Q: What is the target, and where does the binder sit?

A: It is an acyl carrier protein from Streptomyces. An antibody Fv is modelled against a patch of helices and loops bearing acidic and nonpolar side chains. Every structure and outcome here comes from computation, not from an assay.

Q: The target sequence is: MAASETATLLDEERLRIKELVCGILELNAADVTDDSLFQAELGADSLSLLEVQAVLEQEYNVSLEDLELSDMTNLAALYAAVAGARGPAE

The starting design is: VH: QVQLQQSGAELVKPGASVKLSCKASGYTISSYKMNWVRQRPEQGLEWIGWISLRIGRIQYNEKFKGKATLTTDTSSSTAYMQLSRLTSEDSAVYFCARVDDRNGLAYWGQGTLVTVSA VL: DIVMTQSPATLSVTPGDRVSLSCRASQSIIKYLHWYQQKSHESPRLLIKYASTLMSGIPSRFSGSGSGSDFTLSINSVEPEDVGVYYCQNVLELPLTFGAGTKLELK

Backbone model:
């Protein structure tokens, strides 16, 4: 059985991303779960989501240029995108 | 036990405004989004928008911006939708609908018929 | 706006038939689709959330499947009380668009 490695985020990194996102989107963290939809459920606008993308790129020194706004669905998607952009263990 | 009771039918002239009500019982109205949906005669459902006091936001379908205005009065447990500058194209049944905890429209009012006639 | 295309527009059935109603989104909505039933002169009723989660109190003959852009509502043995119009709804992005509906009627 071939093992595969997938980049993951530490709990503290997930918490930090949630804090950044909630700050930019002007949301209380208590109202946001990992699967809460930014646009349909939380009412985030496109400009704020672009700002989230830019802040995450800067904070984690990653490129998210392939991440479409339609891919920025919820926190779980952002965790996966940041983890994937950092790649597997280096 | 969750119930949404809508106001009665409206007959209005073109150019007028109307304010529809949706009285909620069996829950705290500020805890859940209230959605509004239009159904024109012999046609399907159209999402108008939602209001959430918990989040502090209102979202409109762009088609209805400037036409519909959503408000909530927590003291009377009533959601409202005002429709302005009415035309014959606005003749329809208008529903209020509350989300469950996962954004499904699980609870519907009985609908209010609005007829716009010269 | 995400366009939801339902087919067929009308489906004539005999009680006991197995039927499938199609809903296609103009772009991927992953699993973020709800199904509603509306009987004549009634308010819509939520049947299925997130493509496949059956609501409490809905008969088990109803099921939903699909992901991405292609979704199906199935009734494995149609009952006379199932007559009505069935709507799918995009719930991934605003506006929360509905399909035009599929009318289910008895032959």
């Amino acid at each position: 059985m071939a093992a595969s490695e997938t980049a993951t985020l530490l709990d503290e990194e997930r918490l930090r991303i949630k804090e950044l996102v909630c700050g930019i989107l002007e949301l209380n963290a208590a109202d946001v779960t990992d699967d809460s939809l930014f646009q349909a459920e939380l009412g985030a606008d496109s400009l704020s989501l672009l700002e989230v993308q830019a802040v995450l790129e800067q904070e984690y020194n990653v490129s998210l240029e392939d991440l479409e706004l339609s891919d920025m669905t919820n926190l779980a998607a952002l965790y996966a995108a940041v983890a994937g952009a950092r790649g597997p263990a280096e | 036990q969750v119930q949404l009771q809508q106001s009665g039918a409206e007959l209005v002239k073109p150019g007028a405004s109307v304010k529809l009500s949706c009285k909620a019982s069996g829950y705290t109205i500020s805890s859940y989004k209230m959605n509004w949906v239009r159904q024109r005669p012999e046609q399907g459902l159209e999402w108008i928008g939602w209001i959430s006091l918990r989040i502090g936001r209102i979202q409109y379908n762009e088609k209805f911006k400037g036409k519909a205005t959503l408000t909530t009065d927590t003291s009377s447990s009533t959601a409202y939708m005002q429709l302005s500058r009415l035309t014959s194209e606005d003749s329809a049944v208008y529903f209020c609908a509350r989300v469950d905890d996962r954004n499904g429209l699980a609870y519907w009012g009985q609908g209010t018929l609005v007829t716009v006639s010269a | 706006d995400i366009v939801m295309t339902q087919s067929p527009a009308t489906l004539s059935v005999t009680p006991g038939d197995r039927v499938s109603l199609s809903c296609r989104a103009s772009q991927s909505i992953i699993k973020y689709l709800h199904w509603y039933q509306q009987k004549s002169h009634e308010s819509p009723r939520l049947l299925i959330k997130y493509a496949s989660t059956l609501m409490s109190g809905i008969p088990s003959r109803f099921s939903g499947s699909g992901s991405g852009s292609d979704f199906t509502l199935s009734i494995n043995s149609v009952e006379p009380e199932d007559v009505g119009v069935y709507y799918c709804q995009n719930v991934l992005e605003l506006p929360l668009t509905f399909g035009a509906g599929t009318k289910l009627e008895l032959k």

How are residues named?

A: H: and L: mark the binder's heavy and light chains, and unprefixed residues are the target's. Numbering is sequential along each chain, not by an antibody scheme.

Q: H:Arg102 grazes Asp35 and Glu41. Is the H:Arg102 to Lys mutant predicted to bind less or more avidly than the start?

A: About equally, so arginine stays. Lysine brushes only Glu41. Both are positively charged, which may be enough for so light a contact.

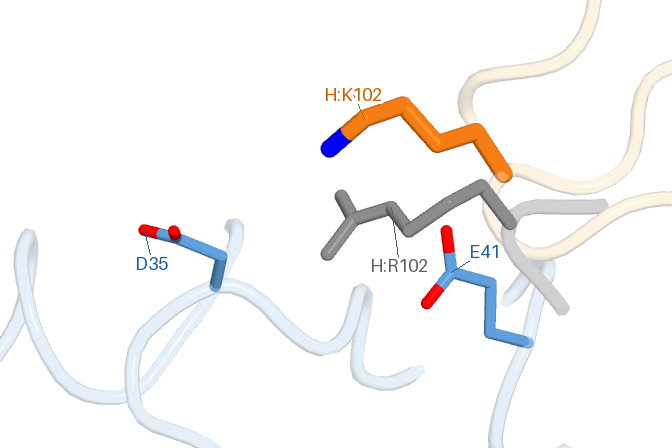
H:Arg102 to Lys, with the old side chain gray, the new one orange, and target Asp35 and Glu41 blue. Only one of the repeated predictions is pictured each time, with dashes for its possible hydrogen bonds; the text goes by what most predictions agree on, which may be fewer bonds.

Q: H:Arg57 hydrogen-bonds to the backbones of Leu25 and Leu42 and rests against Gly43. Is H:Arg57 to Gln predicted to strengthen or weaken binding?

A: To weaken it greatly. No reliable placement emerges for the mutant. Glutamine probably lacks the reach to bridge those two stretches of backbone.

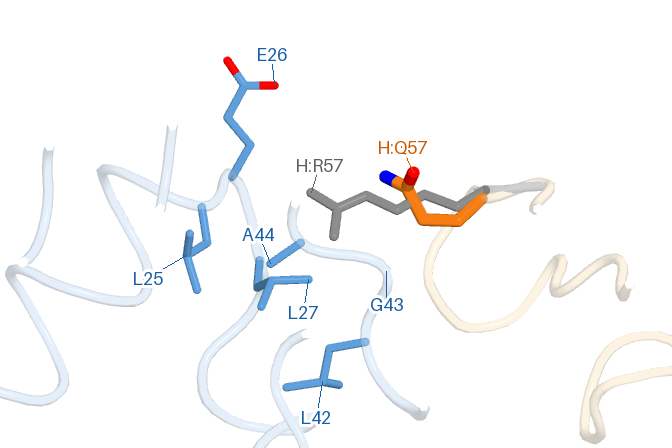
H:Arg57 to Gln, overlaid on the earlier pose, near target Leu25, Leu42 and Gly43.

Q: L:Tyr32 lies against Leu37. Would L:Tyr32 to Phe bind better or worse?

A: Far worse, by prediction, and its position on the target is uncertain. Only the hydroxyl is removed, so that group seems to matter, though the contacts don't show why.

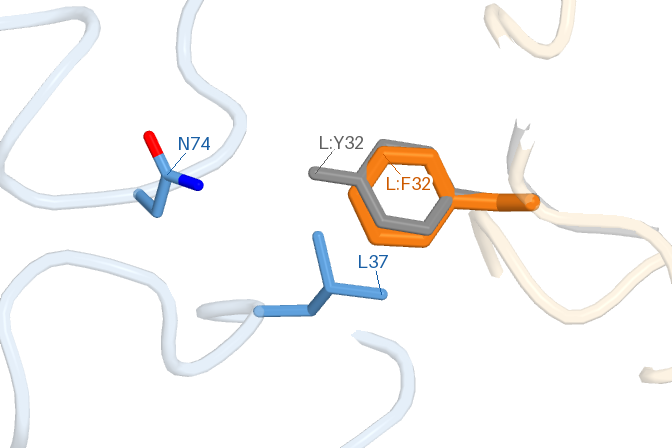
L:Tyr32 to Phe, overlaid on the earlier pose, near target Leu37 and Asn74.

Q: H:Ile55 sits against Leu42. Which way does predicted affinity move with H:Ile55 to Glu?

A: Sharply downward, with no dependable structure to inspect. A carboxylate likely suits neither the nonpolar leucine nor the acidic surface around it.

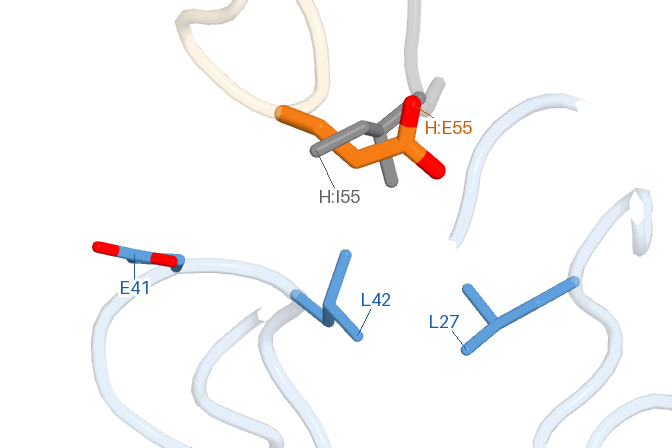
H:Ile55 to Glu, with target Leu27, Glu41 and Leu42.

Q: Back at the arginine bridging Leu25 and Leu42, is H:Arg57 to Val expected to bind less or more tightly?

A: Much less tightly, and the complex cannot be modelled with confidence. Valine's short side chain makes no hydrogen bonds. Together with glutamine, it suggests a need for arginine's length and charged, hydrogen-donating tip.

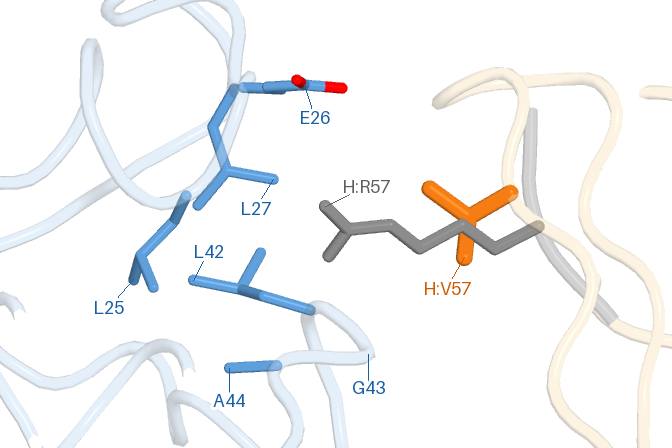
H:Arg57 to Val, with target Leu25, Leu42 and Gly43.

Q: L:Leu92 just reaches Leu37, Ala40 and Thr73. Does L:Leu92 to Trp strengthen or weaken predicted binding?

A: It weakens it severely. The new contacts are unknown because the placement is unreliable, but the large indole may simply not fit.

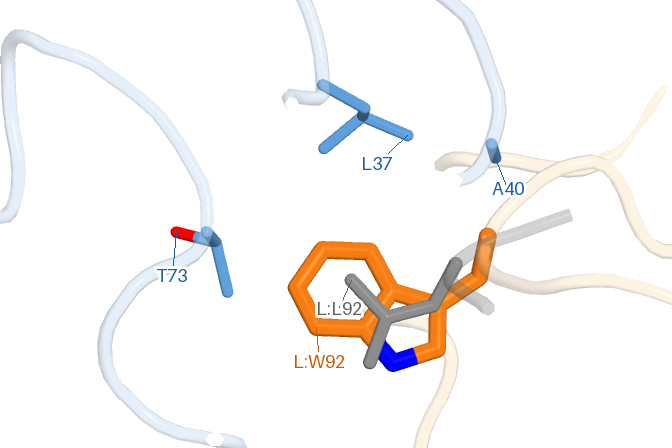
L:Leu92 to Trp, with target Leu37, Ala40 and Thr73.

Q: L:Glu93 skims Ala40 and Ser70. Would L:Glu93 to Ile bind better or worse than the start?

A: Better, as computed, making this the best design so far. Isoleucine settles against Ser70. Elsewhere, L:Leu92 gains a backbone-to-backbone hydrogen bond with Ala40, H:Arg102 bonds to the Asp35 backbone, and H:Ile55 meets Asp31, while H:Arg57 leaves Gly43. Trading a negative charge for a nonpolar group may let the binder seat more closely on this acidic site.

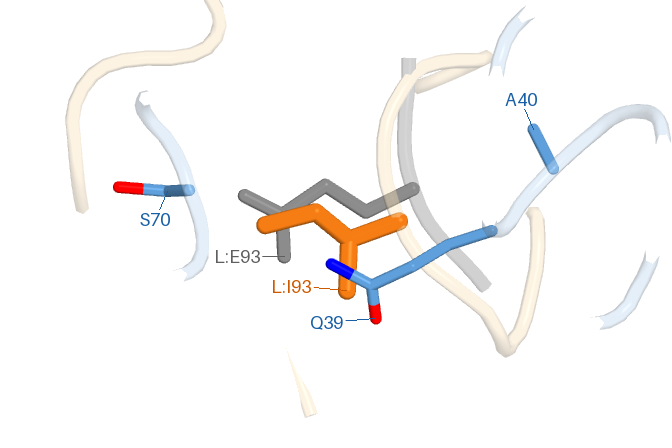
L:Glu93 to Ile, with target Gln39, Ala40 and Ser70.

Q: In that design, L:Leu94 presses against Gln39 and Ala40. Which way does affinity move with L:Leu94 to Met?

A: Downward, in the prediction. Methionine keeps Ala40 but loses Gln39. H:Arg57 regains Gly43, but the L:Leu92 bond to Ala40 and the H:Ile55 contact with Asp31 disappear. A more flexible side chain may support this loop less well.

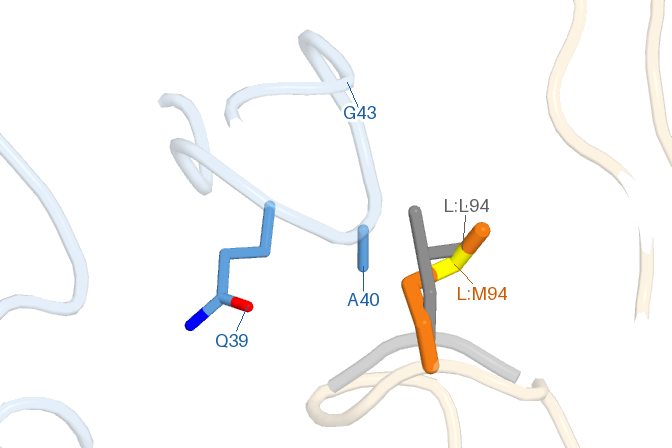
L:Leu94 to Met, with target Gln39, Ala40 and Gly43.

Q: At that same leucine on Gln39 and Ala40, is L:Leu94 to Pro predicted to bind less or more avidly?

A: About equally, so leucine stays. Proline keeps both contacts, which may be why it is tolerated where methionine is not. Other changes seem to cancel: H:Gln59, for example, trades its hold on Gly43 for a bond to the Gln39 backbone.

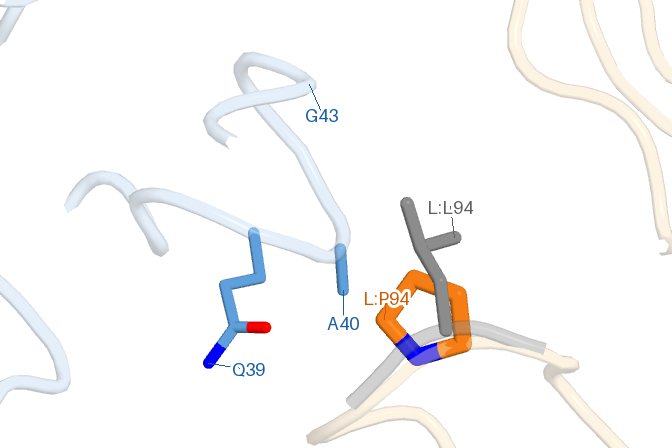
L:Leu94 to Pro, with target Gln39, Ala40 and Gly43.

Q: L:Ile30 makes only glancing contact with Ser70 and Thr73. Is L:Ile30 to Gln predicted to strengthen or weaken binding?

A: To strengthen it, and the swap is kept alongside L:Ile93. Glutamine hydrogen-bonds to Thr73 and the Ser70 backbone, while L:Tyr32 replaces L:Leu92 against Thr73. The amide apparently uses polar partners that a hydrocarbon side chain cannot.

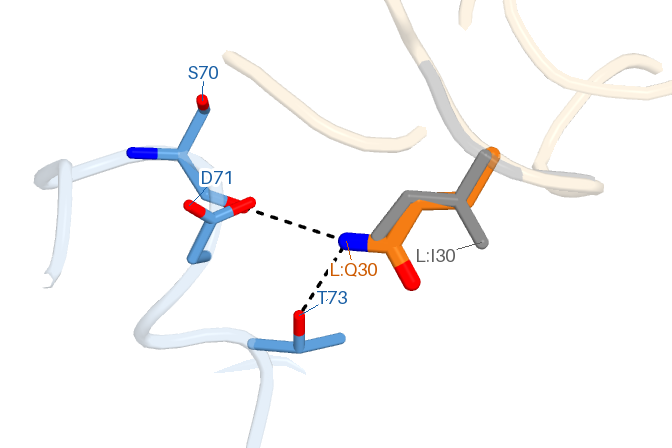
L:Ile30 to Gln, with target Ser70, Asp71 and Thr73.

Q: L:Tyr50 hydrogen-bonds to Glu41. Would L:Tyr50 to Phe bind better or worse than the best design so far?

A: Neither; the prediction is about the same, and tyrosine stays. Phenylalanine has no lasting target contact, while H:Arg54 gains packing against Asp31. The lost bond may be dispensable because heavy-chain residues also hold Glu41.

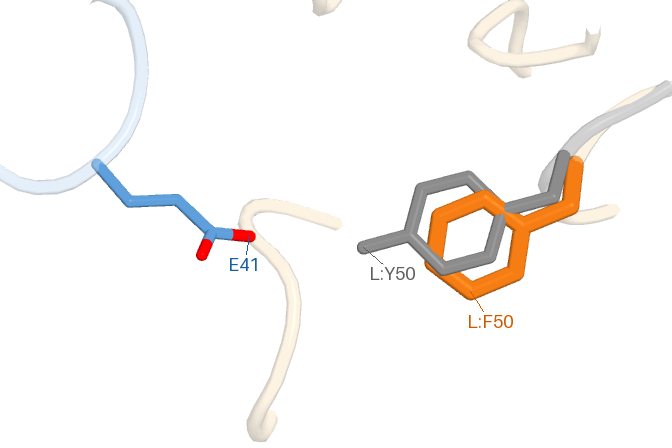
L:Tyr50 to Phe, with target Glu41.

Q: L:Leu96 rests on Ala40. Where does computed affinity go with L:Leu96 to Tyr?

A: Steeply downward. Tyrosine keeps that contact and adds a hydrogen bond to the Ala40 backbone. Despite some gains elsewhere, however, H:Trp50 loses its packing with Glu41, H:Ile55 with Asp31, and H:Arg57 with Leu27. The larger ring may shift the target against the heavy chain.

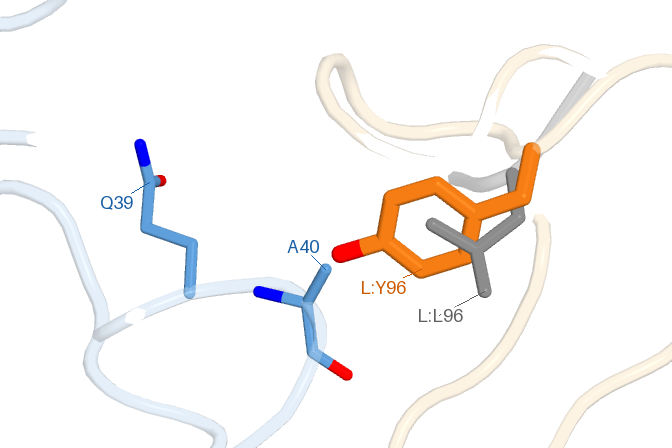
L:Leu96 to Tyr, with target Gln39 and Ala40.

Q: H:Trp50 hydrogen-bonds to the Ala40 backbone and lies along Glu41, Leu42 and Gly43. Is H:Trp50 to Met expected to bind less or more tightly?

A: Far less tightly. Methionine merely brushes Gln39 and Ala40. H:Lys33 and L:Leu94 gain hydrogen bonds but lose packing. The indole probably matters because it combines a broad, flat surface with a hydrogen-bond donor, and methionine offers neither.

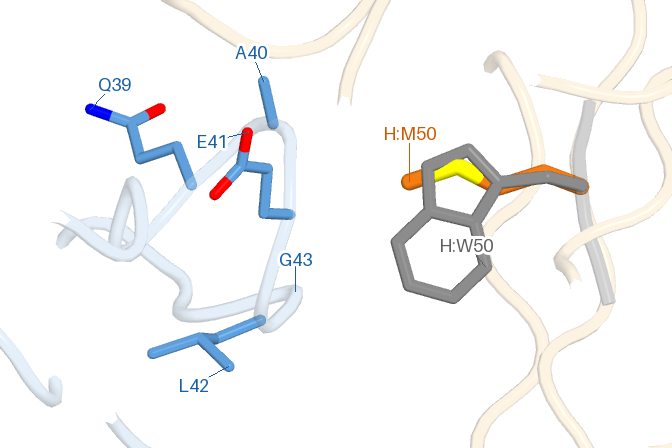
H:Trp50 to Met, with target Gln39 through Gly43.

Q: H:Gly104 has no consistent contact with the target. Does H:Gly104 to Ala strengthen or weaken binding?

A: Neither; predicted binding stays about the same, and glycine remains. Alanine makes no lasting contact either, so its methyl group seems to fit without contributing.

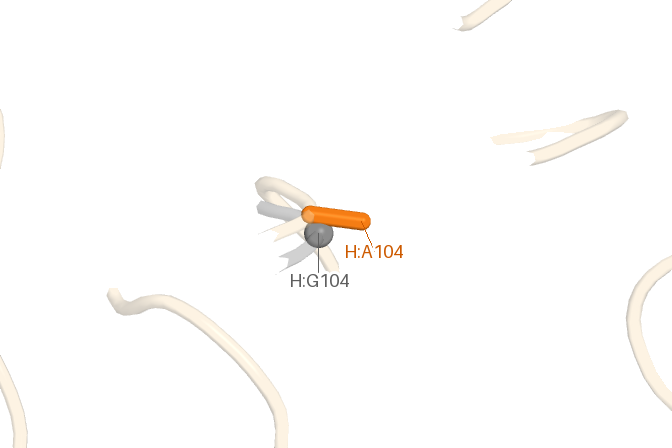
H:Gly104 to Ala, with no target residue close enough to be drawn.

Q: H:Asn103 both touches and hydrogen-bonds to Glu41. Would H:Asn103 to Thr bind better or worse?

A: Better, by prediction, so it joins the best design so far. Threonine stays against Glu41 without the hydrogen bond. Meanwhile L:Leu94 bonds through its backbone to Gln39 and gains contact with Gly43. The compact, branched side chain may improve the overall fit, though the local contacts don't explain the gain.

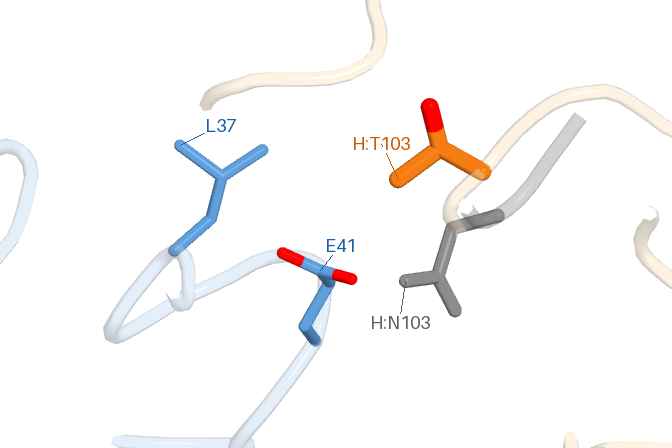
H:Asn103 to Thr, with target Leu37 and Glu41.

Q: With H:Thr103 now against Glu41, which way does affinity move with H:Thr103 to Arg?

A: Far downward, as modelled. The new arginine packs against Glu41 and forms a salt bridge with it, but H:Arg102 loses its own packing and salt bridge there, along with its bond to the Asp35 backbone. The neighbouring arginines likely compete for one carboxylate.

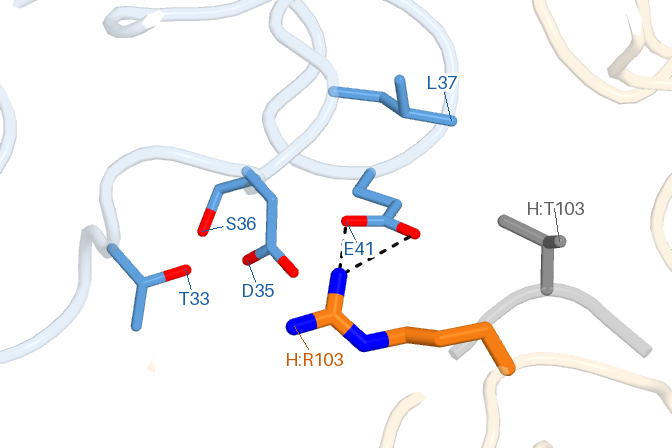
H:Thr103 to Arg, with target Asp35, Leu37 and Glu41.

Q: L:Val91 lightly touches Leu37 and Ala40. Is L:Val91 to Arg predicted to bind less or more avidly?

A: Much less avidly. Arginine only grazes the same residues. Some packing is gained elsewhere, but H:Arg54 and H:Gln59 lose their bonds to the Asp31 and Gly43 backbones, and H:Arg57 leaves Leu27. Accommodating a long, charged side chain may disturb the wider interface.

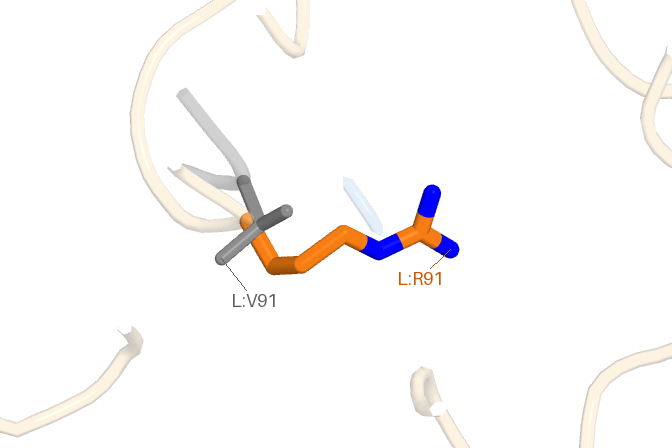
L:Val91 to Arg, with no target residue close enough to be drawn.

Q: Which design is best overall?

A: The one combining L:Glu93 to Ile, L:Ile30 to Gln and H:Asn103 to Thr. It is predicted to bind far better than the start, and its interface is modelled with confidence.

Its sequence is: VH: QVQLQQSGAELVKPGASVKLSCKASGYTISSYKMNWVRQRPEQGLEWIGWISLRIGRIQYNEKFKGKATLTTDTSSSTAYMQLSRLTSEDSAVYFCARVDDRTGLAYWGQGTLVTVSA VL: DIVMTQSPATLSVTPGDRVSLSCRASQSIQKYLHWYQQKSHESPRLLIKYASTLMSGIPSRFSGSGSGSDFTLSINSVEPEDVGVYYCQNVLILPLTFGAGTKLELK

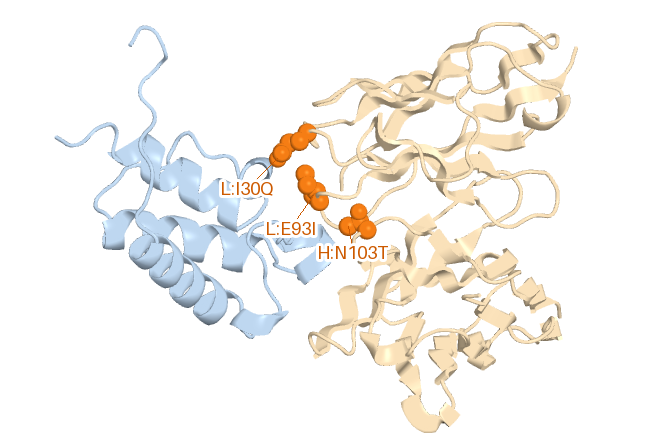
The whole final complex, with the target pale blue, the binder pale orange, and side chains changed from the start as orange spheres.

Q: What does this target want from a binder?

A: The predictions favor a close grip on the stretch from Gln39 to Gly43, with hydrogen bonds to exposed backbone. H:Trp50 supplies a flat ring and a donor, H:Arg57 a long reach to the backbones of Leu25, Glu26 and Leu42, and H:Ile55 nonpolar cover for Leu42. Positive side chains complement the acids, with H:Arg54 at Asp31 and H:Arg102 at Glu41, while H:Lys33 holds the Glu41 backbone. Beside them, compact H:Thr103 fares better than asparagine or arginine.

On the light chain, they favor polar L:Gln30 at Ser70 and Thr73, nonpolar L:Ile93 at Ser70, and L:Tyr32, hydroxyl included, at Leu37. L:Leu94 tolerates proline better than methionine.

They disfavor glutamate in place of H:Ile55 or L:Ile93, bulky replacements for L:Val91, L:Leu92 or L:Leu96, and a second arginine competing for Glu41. A new hydrogen bond or salt bridge appears to be a poor trade when it disrupts the contacts that carry the interface.